Mutational analysis of a minibinder against a mosquito galectin

The site on this galectin from Culicidae poses a mixed chemical problem. Its β-strands present backbone groups that need hydrogen-bond partners, nonpolar side chains that favor burial, and charges that are costly to strip of water. A 94-residue minibinder must accommodate all three. Every structure and effect on binding described here is computed, from a prediction model's assessment of the interface, and none is measured.

Target sequence: MSKRPFTAQLPRTPEYGDEILIRGKLKSDARNFSVNFCLPRPAQVPDGQSPPHIAYHFRTIFHDDGSSAVIHNWKNSVWQAETVEENYWMVDRNEKFTLIFRFHEEVFKVFAEDTQHTPDYEFGHQLPVEAITLIELWDDIEYVEEIAFKYRNADR

Starting binder sequence: EEEDDDLVIIITFTQDGADGKLIEVTITIELLDDNTVIVTVNGKTKEGSLEDNNLVEFDLEDEDGRKFRIIIIVYLDEDNYLVLILIIPILEEE

Predicted starting complex, target first:
Amino acid sequence: MSKRPFTAQLPRTPEYGDEILIRGKLKSDARNFSVNFCLPRPAQVPDGQSPPHIAYHFRTIFHDDGSSAVIHNWKNSVWQAETVEENYWMVDRNEKFTLIFRFHEEVFKVFAEDTQHTPDYEFGHQLPVEAITLIELWDDIEYVEEIAFKYRNADR
Amino acid sequence: EEEDDDLVIIITFTQDGADGKLIEVTITIELLDDNTVIVTVNGKTKEGSLEDNNLVEFDLEDEDGRKFRIIIIVYLDEDNYLVLILIIPILEEE
């Protein structure tokens, strides 16, 4: 089975205070959508397979009964224990979305639309943030129209 | 001085539904001491400046000849963060 995710190999590994912003649209009938912050993919892992080392897996699922959920996890060769939360961020799959991930000292902070409010989700660091080299968007994405990187300026 | 580091971003995506091919775009951004921004996309190079023009556009083709555009914006925000924005306008087909 082949999958066609959007991927971005990062220009540098994240530091605390950095942000990554994604604007796009899910399919109107999307059932799954995931964002993975990945460590380097070993050469033997095909493109259509989940990477073995994922620092943060942010998944949104939509059920046939109209319910939905956000699932947080991480992967260290195998998936770890899930944390399930209510889906606060993707209310209407017919509308474009904006997601912003901030690398905070203790947690990833996830914001829908803008950062003018408290984070919609947080997830504790399980793998070193400085080892993250790749972001992947998986499953029922119609398109990605923008990715932005906000980096602390090294010239300071 | 020697702090002119290149930032290299590699993105992959498809432009249409189930049977679109993967497109890979390599973007190199070099910020020079005089605030010159040198942007290379898949071997094509353009120059801008943080002082007066930080937007560059590239018209590209995939291996099937399908055209698409990458727009790159680079600036320092009010808190002195370096902001890199890659915009992929949605291709319109007949």
């Amino acid at each position: 089975m082949s999958k066609r995710p959007f991927t971005a190999q990062l220009p540098r590994t994240p530091e605390y205070g950095d942000e990554i912003l994604i604007r796009g649209k899910l399919k109107s009938d999307a059932r799954n959508f995931s964002v993975n912050f990945c460590l380097p993919r070993p050469a033997q892992v095909p493109d259509g397979q989940s990477p073995p080392h994922i620092a943060y897996h942010f998944r949104t699922i939509f059920h046939d009964d109209g319910s939905s959920a956000v699932i947080h996890n991480w992967k260290n060769s195998v998936w770890q224990a899930e944390t399930v939360e209510e889906n606060y961020w993707m209310v209407d799959r017919n509308e474009k979305f904006t997601l912003i991930f901030r690398f905070h000292e203790e947690v990833f902070k996830v914001f829908a639309e803008d950062t003018q409010h408290t984070p919609d989700y947080e997830f504790g660091h399980q793998l070193p943030v400085e080892a993250i080299t790749l972001i992947e968007l998986w499953d029922d994405i119609e398109y990605v129209e923008e990715i932005a990187f906000k980096y602390r300026n090294a010239d300071r | 001085e020697e702090e002119d580091d290149d930032l290299v971003i590699i993105i992959t995506f498809t432009q249409d539904g189930a049977d679109g091919k993967l497109i890979e775009v390599t973007i190199t951004i070099e910020l020079l001491d005089d605030n010159t921004v040198i942007v290379t996309v898949n071997g094509k190079t353009k120059e801008g400046s943080l002082e007066d023009n930080n937007l560059v556009e590239f018209d590209l083709e995939d291996e099937d000849g399908r055209k698409f555009r990458i727009i790159i914006i680079v600036y320092l925000d009010e808190d002195n963060y370096l902001v890199l924005i890659l915009i992929i306008p949605i291709l319109e087909e007949e």

At the start, binder strand 1 pairs with target Thr7 and Gln9 and packs against target Phe6, Ala8, Pro11 and Phe149. Each mutant is built on and compared with the reference, the best design so far. Mutated residues are always the binder's, and their contact partners are the target's.

1. The first mutant combines I11D, N80E and I90M. Ile11 packs on target Phe6 and Ala8, Asn80 grazes Asn153, and Ile90 has no steady contact. Predicted affinity falls sharply, and no reliable pose emerges. A carboxylate on a nonpolar patch is a plausible cause, although the mutations are not separated.

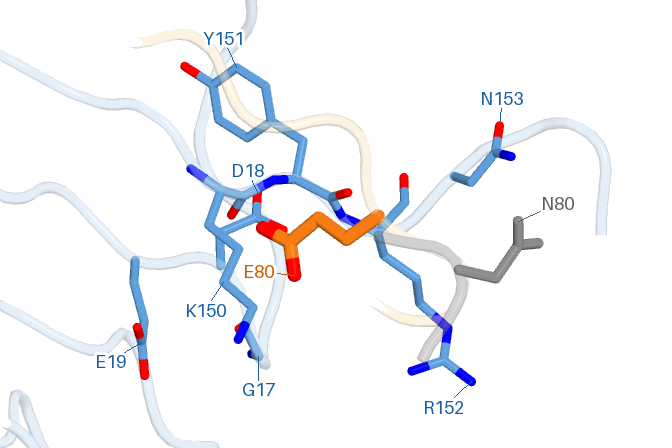
N80E laid onto the earlier pose near target Lys150 to Asn153, with the old side chain gray, the new one orange and target residues blue. Only one of the repeated predictions is pictured each time, with dashes for its possible hydrogen bonds; a bond that most other predictions lack is treated as absent in the text.

2. I10L, F13N and L86M alter residues that pair with and pack on target Gln9, pack on Phe6, and brush Glu145 and Glu146, respectively. The mutant ranks far lower. Leu10 keeps the backbone bond but loses the packing, while Met86 rests on Glu146. Asn13 still meets Phe6, but a small amide probably replaces an aromatic ring poorly.

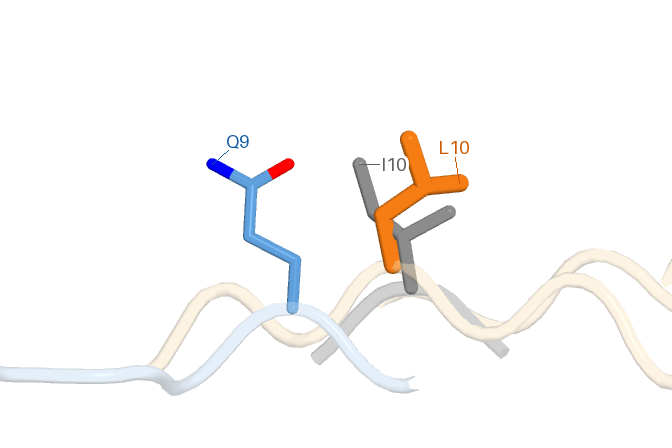
I10L beside target Gln9.

3. F13A, A18G and I88T come together. Phe13 lies against target Phe6, the Ala18 backbone bonds to Arg4, and Ile88 makes no lasting contact. The predicted effect is strongly negative. The pose shifts, and the Arg4 bond disappears along with the bond from binder Thr12 to target Thr7. Ala13 still touches Phe6 but presumably covers too little of it.

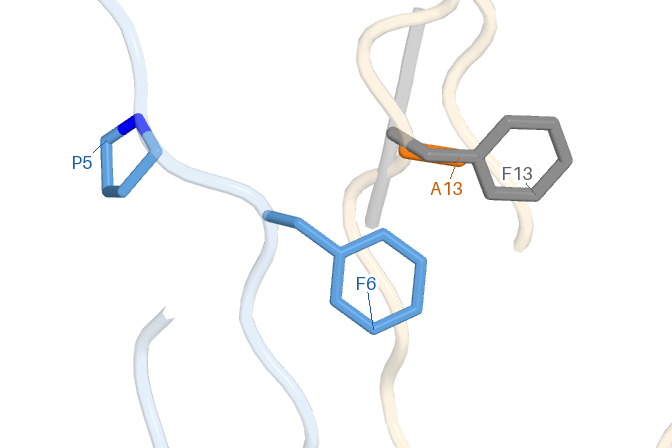
F13A with target Pro5 and Phe6.

4. L7A and L76V shorten leucines that pack on target Pro11 and Asn153. Predicted affinity is essentially unchanged. Both replacements only skim their partners, suggesting that these two contacts contribute little.

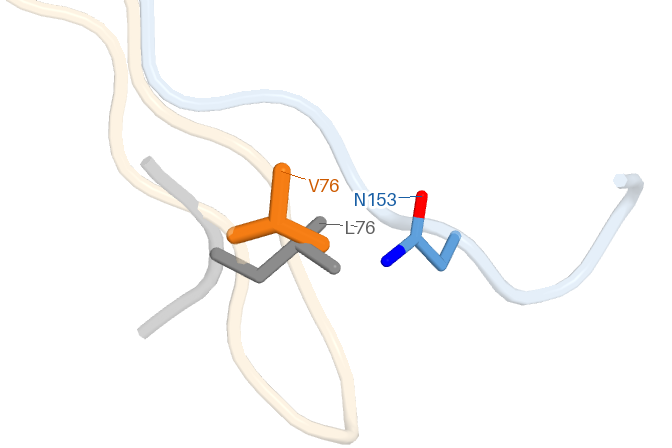
L76V next to target Asn153.

5. K21E and L82R replace a lysine that grazes target Arg4 and a leucine that grazes Phe149 and Lys150. This mutant ranks much lower. In a shifted pose, Glu21 has no steady partner, while Arg82 packs on Ala148 and forms a salt bridge with Glu146, close to the like-charged Arg23. Binder strand 7 gains backbone bonds, but the rearrangement may cost more than they return.

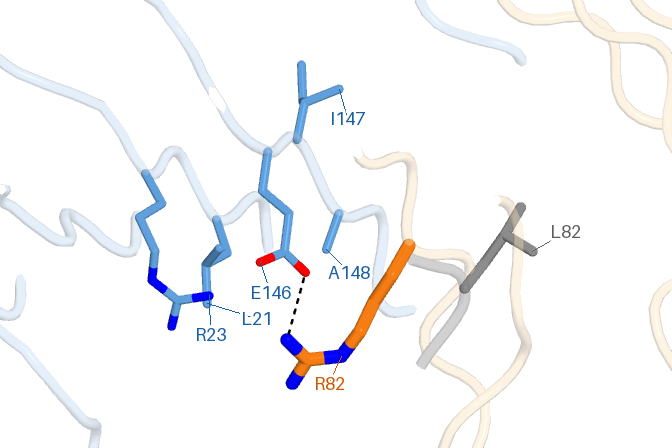
L82R near target Arg23, Glu146 and Ala148, with the old binder laid onto the new pose.

6. In I11T, L86R and I90M, the outgoing Ile11 covers target Phe6 and Ala8, Leu86 lightly touches Glu145 and Glu146, and Ile90 has no stable partner. Predicted affinity falls steeply. Thr11 trades its packing for a hydrogen bond to the Gln9 backbone, Arg86 forms a salt bridge with Glu146, and Met90 stays uninvolved. The polar gains apparently fail to replace the lost nonpolar cover.

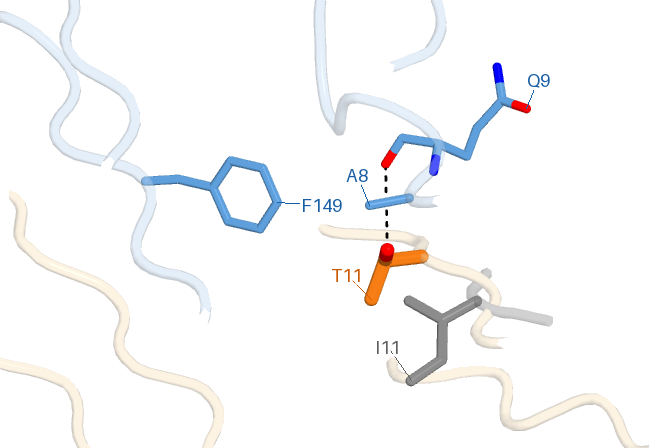
I11T with target Ala8, Gln9 and Phe149, the old binder laid onto the new pose.

7. N80K and I87M change residues in marginal contact with target Asn153 and Glu145. The predicted effect is large and negative, and the model finds no dependable pose. The old contacts do not explain this. Both charges tried at position 80 accompany an unresolved pose, though neither is tested alone.

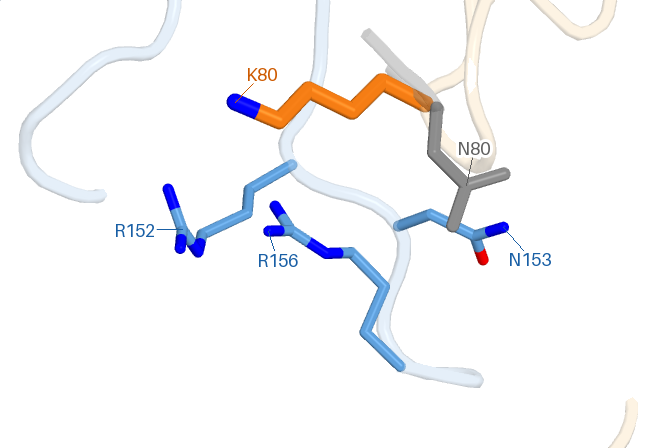
N80K laid onto the earlier pose near target Arg152, Asn153 and Arg156.

8. E3N changes a loop residue without a steady contact, and I9R replaces an isoleucine packed on target Pro11 and Phe149. The mutant ranks far below the reference. Arg9 keeps only Pro11. Binder Ile11 now reaches Pro11 and Phe149, and binder Thr12 replaces Ile10 in pairing with target Gln9. Strand 1 appears to slip by two residues, perhaps to keep the charge off the nonpolar patch.

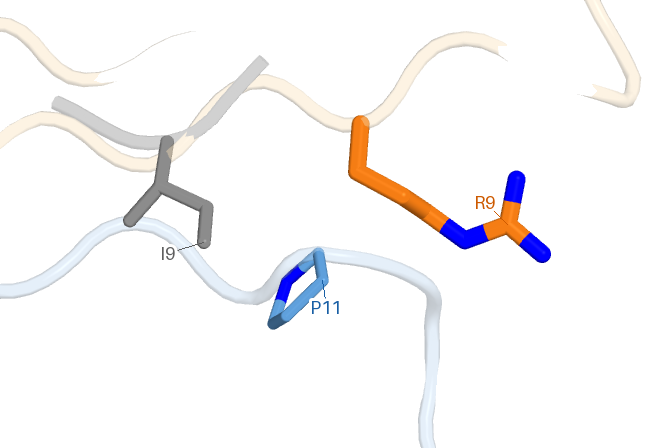
I9R at target Pro11, with the old binder laid onto the new pose.

9. T12Q, Y81F and I87L follow. Thr12 bonds to target Thr7 through backbone and side chain, Tyr81 skims Lys150, Tyr151 and Asn153, and Ile87 skims Glu145. Predicted affinity falls substantially. Yet Gln12 keeps its Thr7 pairing and reaches Arg4, Phe81 pairs with Tyr151, and Leu87 pairs with Glu145 while packing on Phe6 and Val144. These contacts leave the loss unexplained.

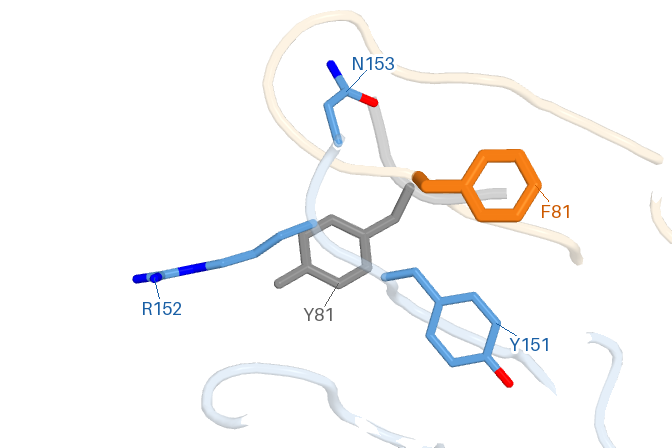
Y81F with target Tyr151, Arg152 and Asn153, the old binder laid onto the new pose.

10. V8S, I11F and V83L affect a valine grazing target Gln9 to Pro11, the isoleucine on Phe6 and Ala8, and a valine grazing Phe149. The mutant ranks lower. Ser8 remains marginal, Leu83 packs on Lys150, and Phe11 adds Ile147 to the original contacts. The ring may fit less well, or serine may weaken the strand.

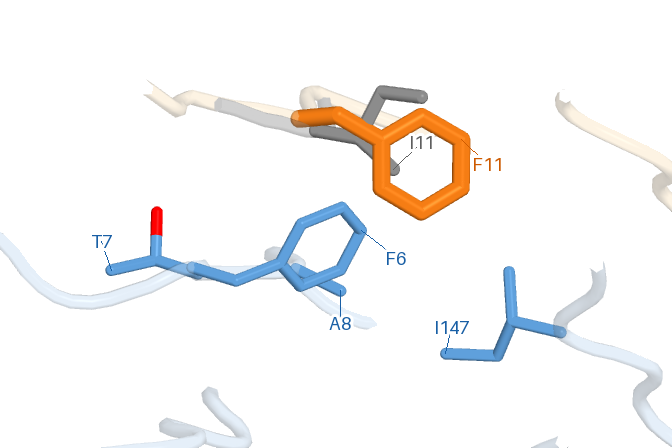
I11F among target Phe6, Ala8 and Ile147.

11. F13L, A18W and D19E replace the ring on target Phe6, the alanine whose backbone bonds to Arg4, and an aspartate with no steady partner. The predicted effect is heavily negative. Leu13 moves to Ala8, neither loop residue holds a contact, and strand 1 slips as in mutant 8. An aromatic residue at position 13 may help fix the strand's alignment.

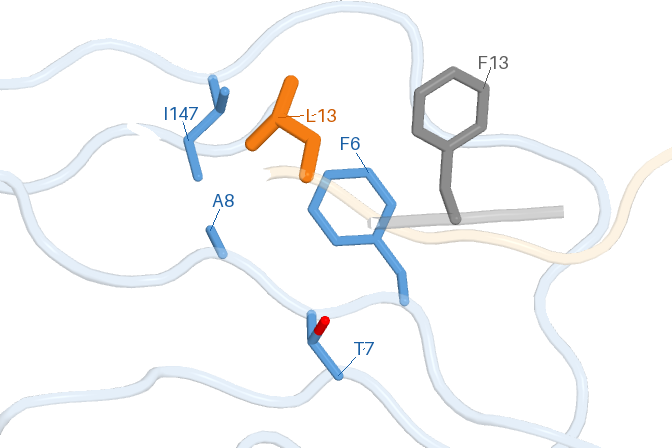
F13L near target Phe6 and Ala8, with the old binder laid onto the new pose.

12. I10Y and T12I alter the residues paired with target Gln9 and Thr7, whose side chains also engage those partners. Predicted affinity falls a long way. The backbone bonds survive, but the Gln9 packing and the side-chain bond to Thr7 are gone. Either loss could contribute.

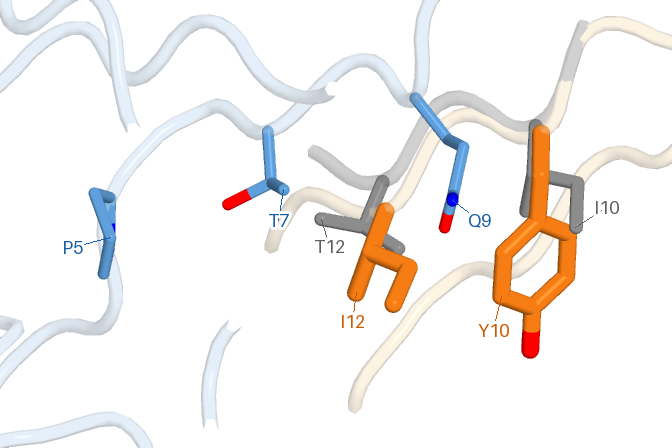
T12I and I10Y opposite target Pro5, Thr7 and Gln9.

13. Y81F returns with I85R. Tyr81 only skims target Lys150, Tyr151 and Asn153, and Ile85 does likewise with Glu146 and Ile147. Predicted affinity rises, and this mutant becomes the reference. Phe81 packs on Lys150, Tyr151 and Arg152. Arg85 packs on Glu146 and Ala148 and forms a salt bridge with Glu146, despite the nearby Arg23. Binder Leu84 and Leu86 pair with target Phe149 and Ile147. Since Y81F and Glu146 salt bridges also occur in lower-ranked mutants, the gain probably depends on this particular placement along strand 7.

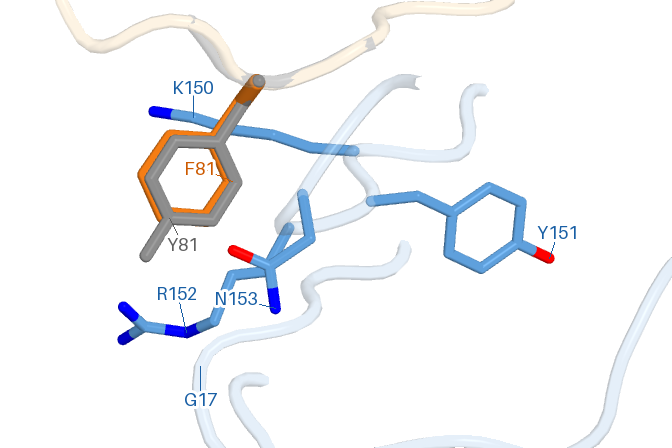
Y81F with target Lys150, Tyr151 and Arg152.

14. I11H, N35L and L84Y are applied next. Ile11 packs on target Phe6 and Ala8, Asn35 bonds to Arg156, and Leu84 pairs with Phe149 while packing on it and Tyr151. The mutant ranks much lower. Tyr84 preserves its contacts, but Leu35 loses Arg156 and His11 makes only glancing contact. Another polar residue at position 11 is the likeliest cause.

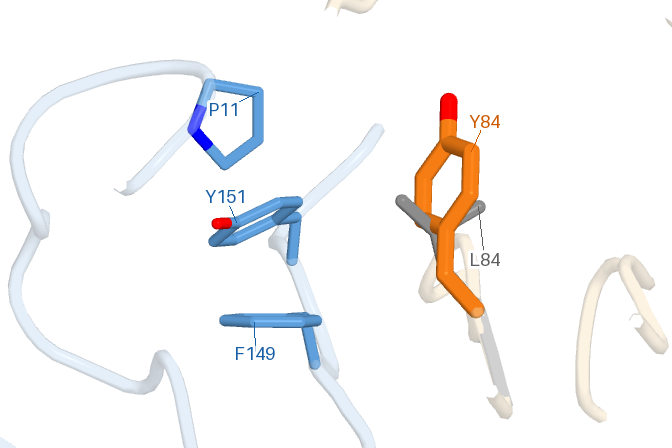
L84Y with target Pro11, Phe149 and Tyr151.

15. T12L and F13W change the threonine bonded to target Thr7 and the ring on Phe6. The predicted effect is about neutral. Leu12 keeps the backbone pairing and packs on Arg4, while Trp13 stays on Phe6. Another aromatic ring thus seems acceptable at position 13, and the threonine hydroxyl seems dispensable, as is the bond from binder Asn35 to target Arg156, which also lapses.

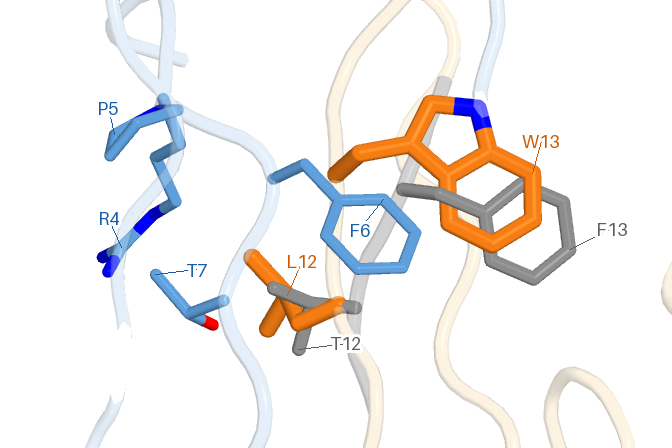
T12L and F13W along target Arg4 to Thr7.

16. I10Q and V83D replace the isoleucine paired with and packed on target Gln9 and a valine brushing Phe149 and Lys150. Predicted affinity falls. Gln10 retains only the backbone bond, and Asp83 remains marginal, forming no salt bridge with Lys150. As with leucine and tyrosine at position 10, lost Gln9 packing may be responsible.

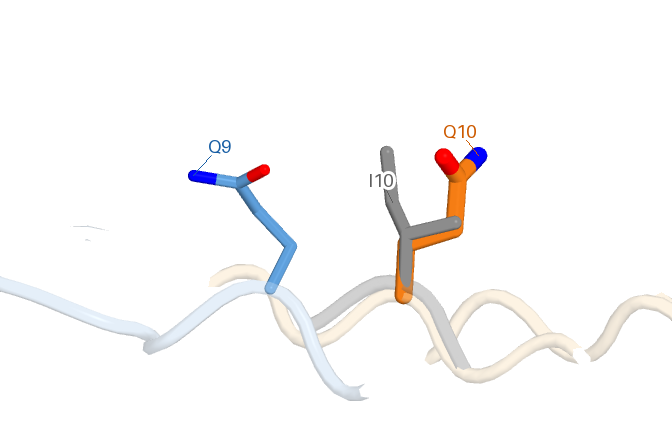
I10Q beside target Gln9.

17. I10K, L86I and P89F are combined. Ile10 pairs with and packs on target Gln9, Leu86 pairs with Ile147 and packs on it and Phe149, and Pro89 has no steady contact. The mutant ranks higher and becomes the reference. Lys10 keeps both Gln9 interactions, Ile86 holds Ile147 but releases Phe149, and Phe89 packs on Glu145. Removing proline and adding a β-branched residue may favor a regular strand 7, although no mutation is isolated.

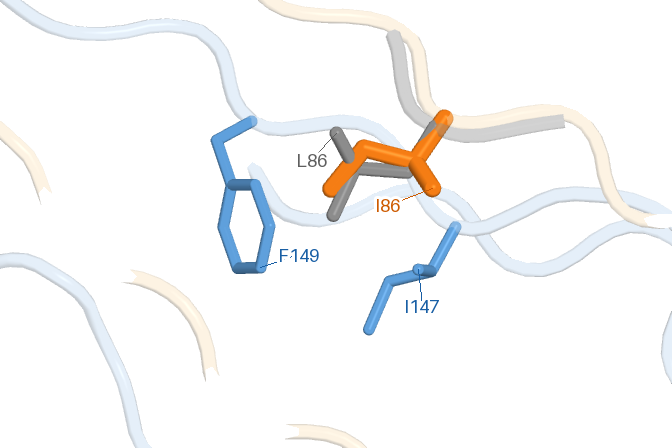
L86I with target Ile147 and Phe149.

18. E3G, K10I and L84I change a loop residue without a steady partner, the lysine on target Gln9, and the leucine paired with and packed on Phe149. Predicted affinity holds roughly level, so the reference stays. Ile10 keeps the Gln9 contacts and Ile84 adds Tyr151, while binder Phe89 leaves target Glu145. Neither the lysine's charge nor that Phe89 contact appears essential.

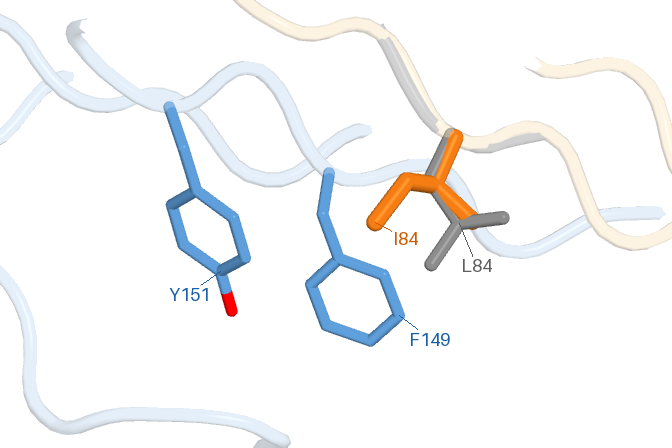
L84I with target Phe149 and Tyr151.

The best design is mutant 17, which carries I10K, Y81F, I85R, L86I and P89F. It ranks above the start, and its predicted interface is confident.

Final binder sequence: EEEDDDLVIKITFTQDGADGKLIEVTITIELLDDNTVIVTVNGKTKEGSLEDNNLVEFDLEDEDGRKFRIIIIVYLDEDNFLVLRIIIFILEEE

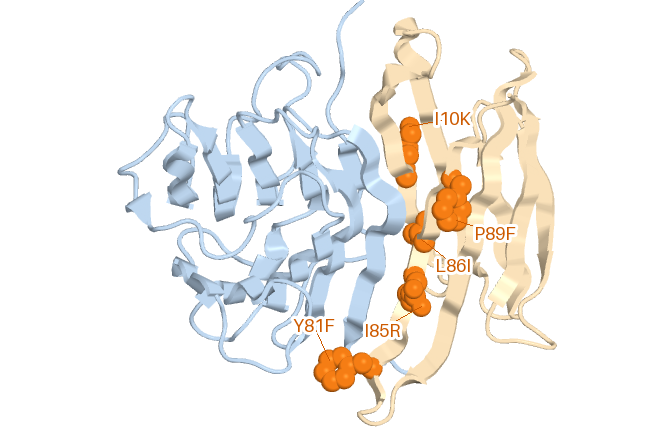
The final complex, with the target pale blue, the binder pale orange and side chains that differ from the start as orange spheres.

The predictions favor a binder that pairs two strands with this target: strand 1 with Thr7 and Gln9, and strand 7 with Glu145, Ile147, Phe149, Tyr151 and Asn153. On binder strand 1, they favor isoleucines at positions 9 and 11 over the target's nonpolar patch, an aromatic ring at 13 against target Phe6, and isoleucine or lysine at 10 to pack on target Gln9.

On binder strand 7, they favor phenylalanine at 81 together with arginine at 85, the latter facing target Glu146. Leucine or isoleucine suits 84, and isoleucine at 86 with phenylalanine at 89 is favored in combination. Binder positions 7 and 76 tolerate smaller side chains.

Because mutations come in groups, the cautions are inferences. The predictions disfavor polar or charged residues at binder positions 9 and 11, nonaromatic residues at 13, charge at 80, and arginine at 82 or 86. Added contacts alone do not raise predicted affinity, and mutants that shift the pose consistently rank lower.